The target was small ribosomal subunit protein uS8 from Saccharolobus islandicus.

Target sequence: MVFVNPLANALTSIYNNEMRRNKQAIIMPASKLVINVLRVMQKEGYVGEFEYIDDGRWGKITVQLLGRVNKCGPITPRYPLSYRQMIALPDYIRRYLPSKEIGIIIVSTSKGVMSHKEAARMRLGGVALGYVY

Starting nanobody (VHH), numbered sequentially along the chain: QVQLVESGGALVQPGGSLRLSCAASGFTISTSVMRWYRQAPGKEREWVAGIIVKFDVKSYEDSVEGRFTISRDDARNTVYLQMNSLKPEDTAVYYCTKSKGKKGRNPANQYWGQGTQVTVSS

This is the structural model for those sequences.
């Protein structure tokens, strides 16, 4: 039985379609977490418009690809980060990004899913979900 | 048959607040993607806010984020747009929409209400 991880599947689909230069990725299943991660990626300019489609089953999401994702993926395990660690990422998180100045860590906080940079500005801790650059 | 009736549009001063309502009939909002659009004089309709009702996931156009809040009342089958810190640039006819499904924010992919006028003048 294949183990299903909706966020990992979604990020893998985006990455694979970007590498193939496709204009769209189709993500299944839909979930609140996946949708919130996509919203952050869109806000930061990595993906274009996306749309949830209720197909009466698992749901799916179409995502416009802009060719702006060099790499993205989940962070496993979902490490907790203090707000100070959002400012100065620990080594086991920083290694996901090519430099301090490039890319974002997508985090879950008490105020929602956001980039680690936004969490730092809001003085929020949380858990690491994924990365994109 | 899908029907959407917007209400609550008014004349308000800059910095004021207004709450728009969208009463839906002919479908249940709980399984829908509901959106607000606006059209200022001489401009094309633009997307303002949306909600994926099943997941309570809300999204906003950049110029309104932090000022506008989309919400719903499932028992009344109604969607709201709370508009705070209104600016003259927010003057427009506001439309409530229900997604037809597959084409996202594309205007052809929406069932449209009649609109309600919001005017913000100093």
């Amino acid at each position: 039985m294949v183990f299903v991880n909706p966020l990992a599947n979604a990020l893998t689909s985006i990455y694979n379609n970007e590498m193939r230069r496709n204009k769209q990725a189709i993500i299944m299943p839909a979930s609140k977490l996946v949708i919130n991660v996509l919203r952050v990626m869109q806000k930061e300019g990595y993906v274009g418009e996306f749309e949830y489609i209720d197909d009466g089953r698992w749901g799916k999401i179409t995502v416009q690809l802009l060719g702006r994702v060099n790499k993205c993926g989940p962070i496993t395990p979902r490490y907790p980060l203090s707000y100070r660690q959002m400012i100065a990422l620990p080594d086991y998180i920083r290694r996901y990004l090519p430099s301090k100045e490039i890319g974002i860590i997508i985090v879950s906080t008490s105020k929602g899913v956001m980039s680690h940079k936004e969490a730092a500005r809001m003085r929020l801790g949380g858990v690491a979900l994924g990365y994109v650059y | 048959q899908v029907q959407l009736v917007e209400s609550g549009g008014a004349l308000v001063q800059p910095g004021g607040s207004l709450r728009l309502s969208c009463a839906a009939s002919g479908f249940t909002i709980s399984t829908s993607v509901m959106r607000w659009y606006r059209q200022a004089p001489g401009k094309e309709r633009e997307w303002v806010a949306g909600i994926i009702v099943k997941f309570d996931v809300k999204s906003y156009e950049d110029s309104v984020e932090g000022r506008f809040t989309i919400s719903r009342d499932d028992a009344r089958n109604t969607v709201y747009l709370q508009m705070n810190s209104l600016k003259p640039e927010d003057t427009a006819v506001y439309y409530c929409t229900k997604s037809k499904g597959k084409k996202g924010r594309n205007p052809a992919n929406q069932y449209w209400g009649q609109g309600t006028q919001v005017t913000v003048s100093s």

All structures and effects on binding were computational predictions rather than measurements.

The replacement I52L was assessed in CDR2 of the binder, and the variant was predicted to underperform the starting design, which served as the initial reference. Binder I52 had rested against target I35, in a helix, and target Y52, in a strand. With leucine, no reliable pose was obtained. The two side chains are equal in size and similarly hydrophobic, so the result suggested that shape mattered here, perhaps because isoleucine branches closer to the backbone. I52 was retained.

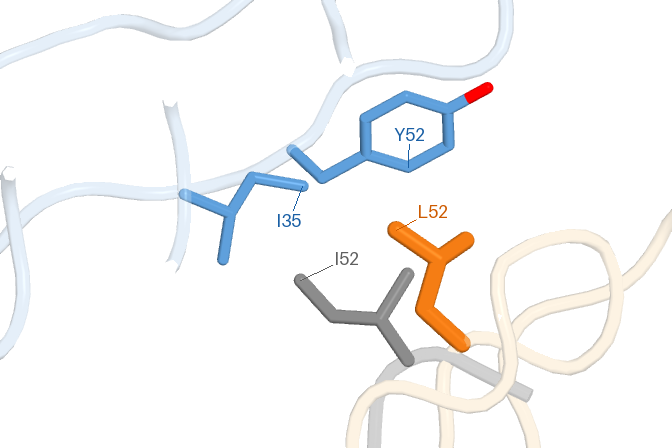
I52L is shown with the old side chain in gray, the new one in orange, and target I35 and Y52 in blue. The close-ups each come from a single predicted structure, whose polar contacts are dashed; the text follows the consensus of the predictions, so the two can differ.

The binder bearing F55H, also in CDR2, was predicted to engage the target less tightly than the reference did. F55 had lain across a patch formed by target A30, S31, K32, I35 and Y52, whereas the histidine variant could not be placed with confidence. Histidine keeps a flat ring but is smaller and more polar, which probably made it a poorer partner for the nonpolar surfaces of target A30, I35 and Y52. The reference was unchanged.

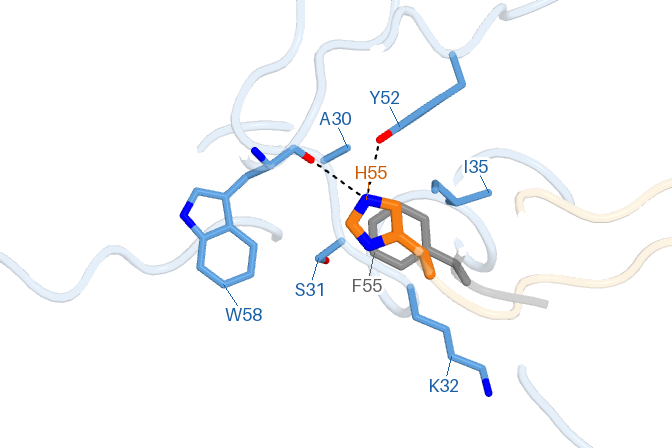
F55H is shown with target A30, S31, K32, I35, Y52 and W58.

With T31N in CDR1, predicted target engagement was comparable to that of the reference. Binder T31 had only grazed D54 in a target loop, and asparagine settled more closely against that residue. Both side chains are small and polar, and either is a reasonable neighbor for an aspartate. The closer contact brought no evident benefit, and the replacement was not carried forward.

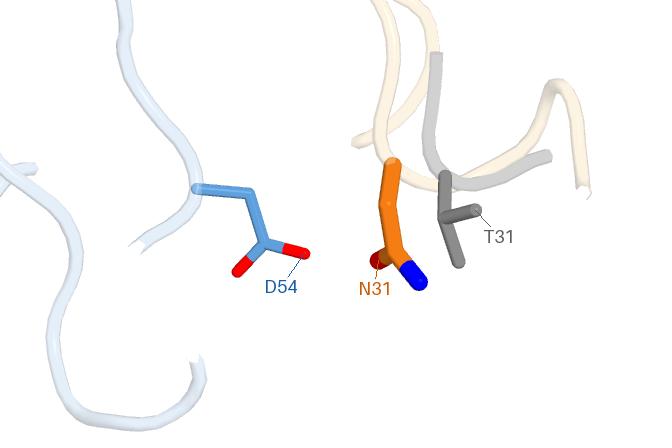
T31N is shown beside target D54.

When F55L was assessed, the binder was predicted to perform like the reference. Leucine kept the contacts with target S31 and Y52 but gave up those with A30, K32 and I35. Elsewhere, backbone hydrogen bonds appeared between binder D56 and target K32 and between binder G104 and target E51, while the salt bridge from binder R105 to target E49 was lost. A sizeable aliphatic side chain could apparently stand in for the ring, although these other shifts may have helped to offset its smaller footprint. F55 was kept.

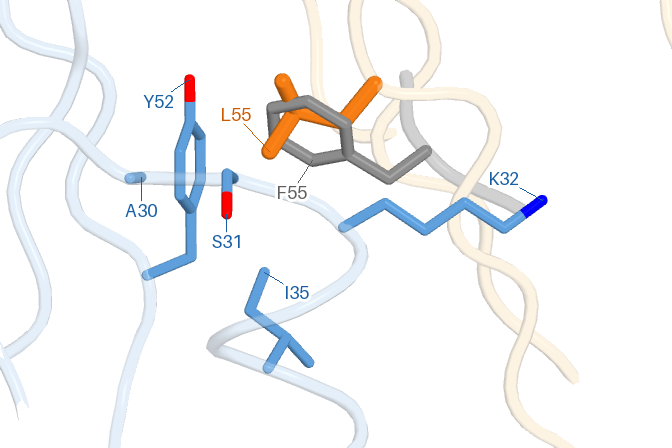
F55L is shown with target A30, S31, K32, I35 and Y52.

The binder bearing G104R in CDR3 was expected to bind less tightly than the reference. G104 had made only marginal contact with target E51, and the variant gave no dependable model of the complex. Although arginine can pair with glutamate, a nearby opposite charge was evidently not enough. The loop may have needed the backbone freedom of glycine or lacked room for a long side chain. The replacement was discarded.

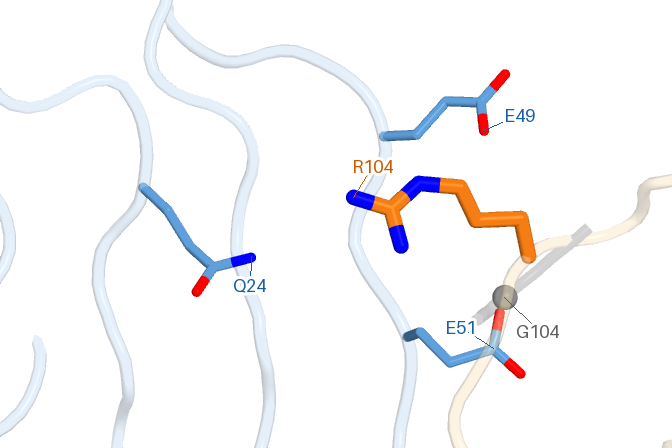
G104R is shown with target Q24, E49 and E51.

V57W was assessed in CDR2, and the binder was predicted to outperform the reference. Valine had packed only against target I35. Tryptophan preserved that contact, extended to target R39 and F50, and formed a hydrogen bond with target N36. The indole offers a broad nonpolar face together with a hydrogen-bond donor, a combination that plausibly suited this site, where polar and hydrophobic helix residues lie next to a strand. The V57W variant became the reference.

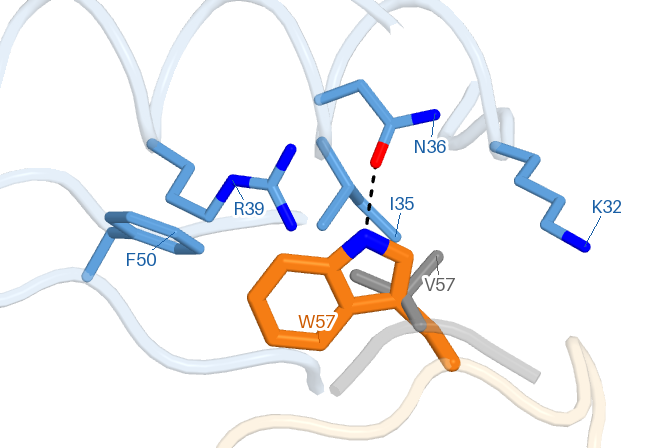
V57W is shown with target K32, I35, N36, R39 and F50.

The binder bearing V33I in CDR1 was predicted to engage the target far less tightly than the new reference did. V33 had sat against target Y52, and with isoleucine no binding orientation could be assigned confidently. The replacement adds just one methylene group and preserves hydrophobic character, so the size of the loss suggested a close fit against the tyrosine with little spare room. V33 was retained.

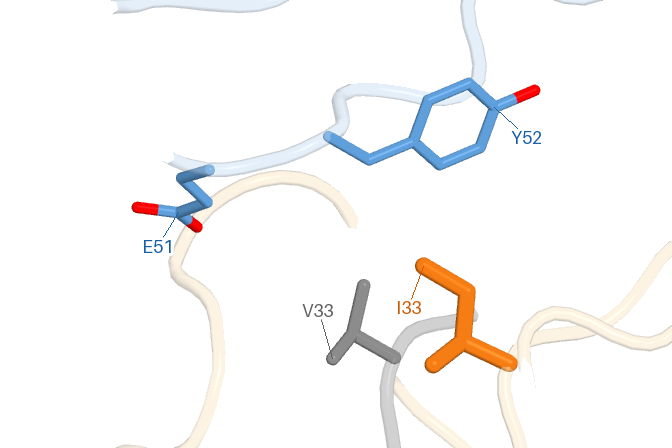
V33I is shown with target E51 and Y52.

With K54L in CDR2, predicted engagement was reduced relative to the reference. Binder K54 had merely brushed target Y52 and R57, yet the leucine variant yielded no reliable pose. Such light contacts did not explain the result. One possibility was that a flexible, charged side chain suited the edge of the interface better than a hydrophobic one. The reference was unchanged.

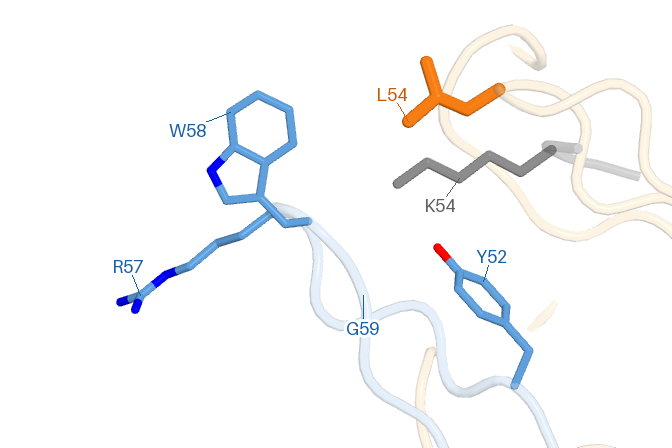
K54L is shown with target Y52, R57, W58 and G59.

I52L was assessed again, now in the presence of W57, and the binder was predicted to underperform the reference by a wide margin. In this reference, binder I52 lay against target Y52, and the leucine variant again could not be positioned with confidence. The additional contacts of W57 thus did not make the replacement tolerable, which supported the inference that the shape of isoleucine mattered. I52 was kept.

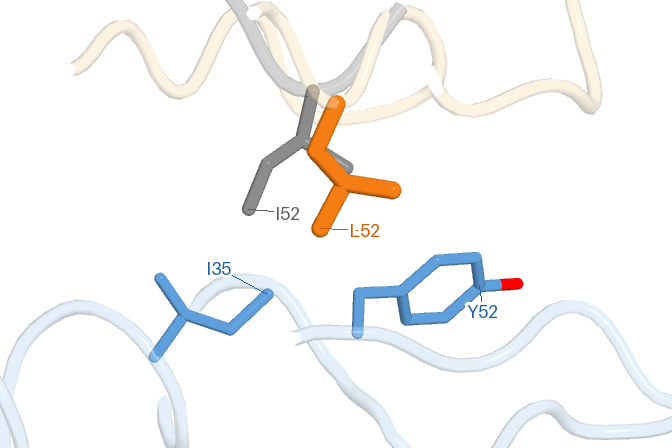
I52L is shown in the W57 background with target I35 and Y52.

The binder bearing K103F in CDR3 was predicted to engage the target more tightly than the reference did. K103 had made no persistent contact with the target, whereas phenylalanine lay against target Q24, T62, V63 and Q64, all in strands. Although most of these residues are polar, their side-chain carbons and backbone can offer a surface for a flat ring. The gain was most simply attributed to this added area of packing. K103F was carried forward alongside V57W.

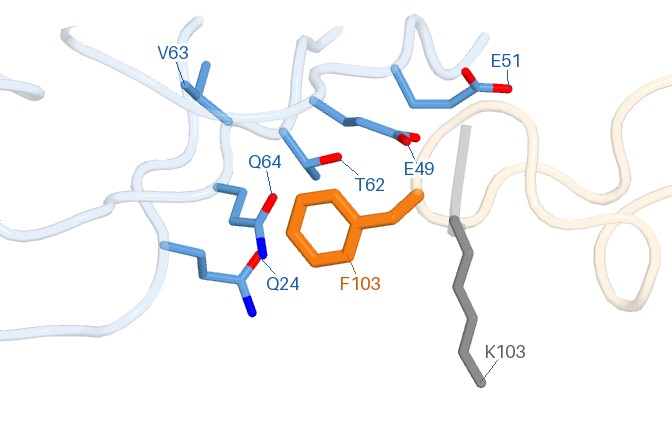
K103F is shown with target Q24, E49, E51, T62, V63 and Q64.

When Q110L was assessed in CDR3, the binder was predicted to outperform the reference by a large margin. Neither glutamine nor leucine at this position made lasting contact with the target. The contacts changed instead at binder F103, which gained target F50 and lost target Q24. Leucine may have altered how CDR3 sat against the rest of the nanobody and so repositioned the ring, but the contacts alone did not account for so large an effect. The V57W+K103F+Q110L variant became the reference.

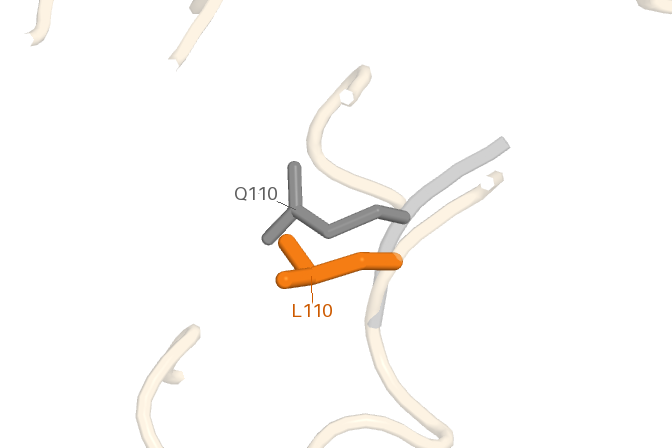
Q110L is shown, with no target residue near enough to be drawn.

The binder bearing the reversion W57V was expected to bind less tightly than the reference. In the reference, W57 touched target K32, I35, R39 and F50 and was hydrogen-bonded to N36. Valine still reached K32, I35 and R39 but lost both F50 and the hydrogen bond, while binder F55 picked up a contact with target K32. The comparison suggested that the advantage of tryptophan lay in its reach to F50, its bond to N36, or both. W57 was retained.

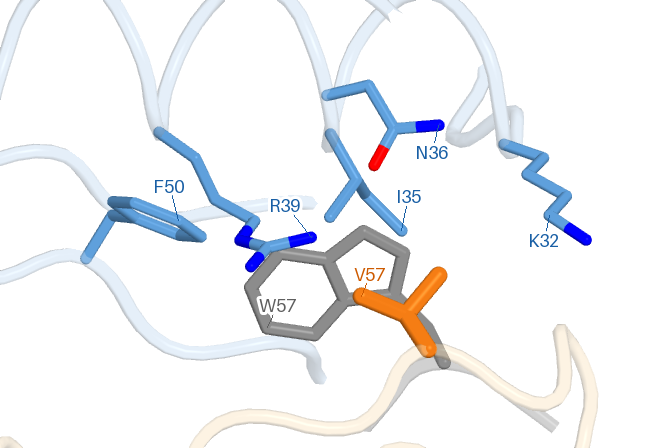
W57V is shown with target K32, I35, N36, R39 and F50.

With F55A, predicted engagement was greatly reduced relative to the reference. The binder's phenyl ring had covered target A30, S31, I35 and Y52, and its removal left no trustworthy pose. Taken with the tolerance of leucine and the loss seen with histidine, both in the starting design, this implied that position 55 needed bulk and hydrophobicity more than aromaticity itself. F55 was kept.

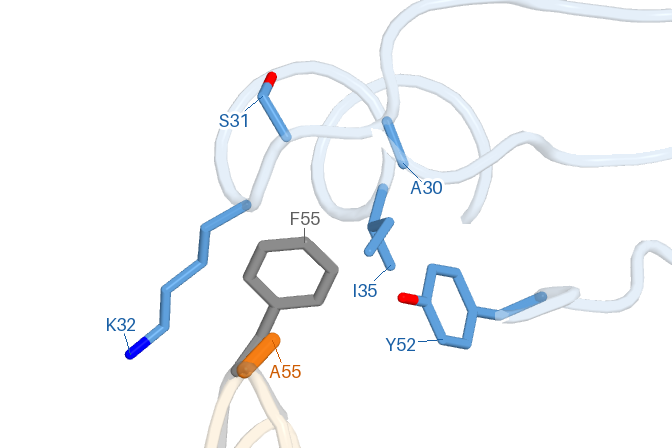
F55A is shown overlaid on the pose of the reference, with target A30, S31, K32, I35 and Y52.

D56S was assessed in CDR2, and the binder was predicted to fall far short of the reference. D56 had made only glancing contact with target K32, and serine made no consistent target contact at all. In CDR3, binder F103 also lost its contact with target F50. These modest changes did not fully explain the large loss. The aspartate may have provided a favorable charge near K32 or supported the loop that presents binder F55 and W57. The replacement was not adopted.

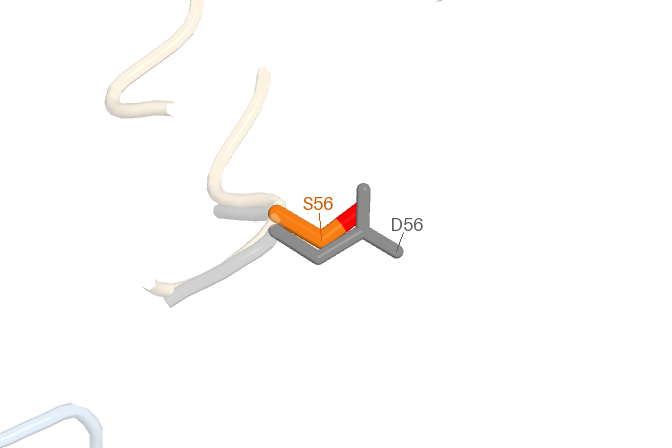
D56S is shown, with no target residue close enough to be drawn.

The binder bearing T31N, now in the V57W+K103F+Q110L background, was predicted to engage the target about as tightly as the reference did. Here threonine already rested against target D54, and asparagine did the same. As in the starting design, the two small polar residues appeared interchangeable, and T31 was left in place.

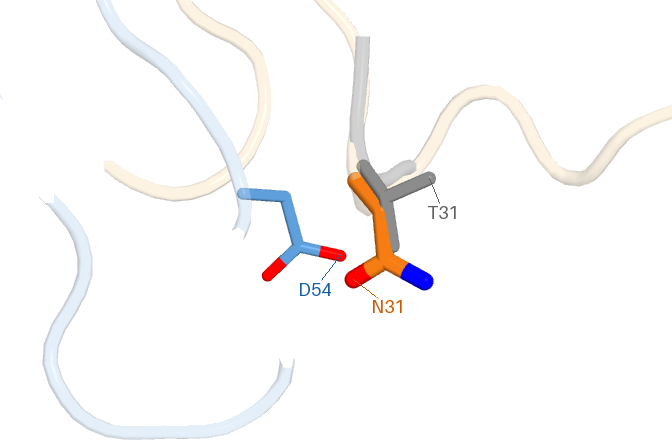
T31N is shown in the V57W+K103F+Q110L background beside target D54.

With D56K, predicted engagement was sharply reduced relative to the reference. The replacement put a positive charge where binder D56 had lightly touched target K32, and the complex could no longer be modelled with confidence. Repulsion between the lysines may have contributed. However, neutral serine had also caused a large loss, so the more economical inference was that the aspartate itself supplied something useful, whether charge or loop geometry. D56 was retained.

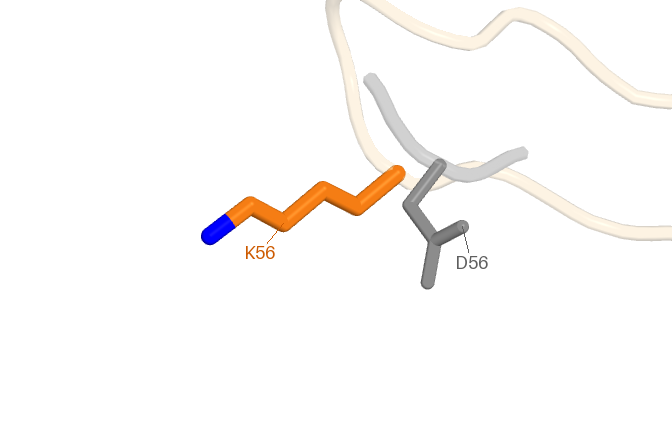
D56K is shown, with no target residue near enough to be included.

The best design overall was V57W+K103F+Q110L. It was predicted to bind far better than the starting nanobody, and its interface was modelled with confidence.

Final sequence: QVQLVESGGALVQPGGSLRLSCAASGFTISTSVMRWYRQAPGKEREWVAGIIVKFDWKSYEDSVEGRFTISRDDARNTVYLQMNSLKPEDTAVYYCTKSKGKFGRNPANLYWGQGTQVTVSS

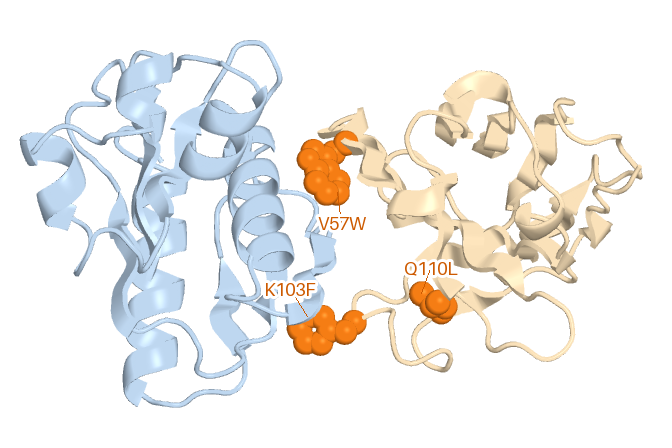
The whole final complex is shown with the target in pale blue, the binder in pale orange, and the side chains introduced by V57W+K103F+Q110L as orange spheres.

Taken together, the predictions favored a binder that covered the target surface around I35, F50 and Y52 with closely fitted hydrophobic side chains. In CDR2, this meant isoleucine at position 52, a large nonpolar residue at 55, and tryptophan at 57, which reached from the target helix to F50 and hydrogen-bonded to N36. In CDR1, it meant the compact V33 against target Y52. In CDR3, phenylalanine was favored at 103, where it lay across target E49, F50, T62, V63 and Q64, and leucine was favored at 110, apparently for an indirect effect. Polar contacts completed the interface, although these positions were not varied: binder R35 formed a salt bridge and S99 a hydrogen bond with target E51, and binder R105 met target E49 through packing and a backbone hydrogen bond. Position 31 accepted either threonine or asparagine beside target D54.

The predictions disfavored extra bulk at binder position 33, altered branching at 52, and a small or polar side chain at 55. They also favored keeping binder K54, G104 and especially D56, whose tested replacements lowered predicted binding even though these residues scarcely contacted the target.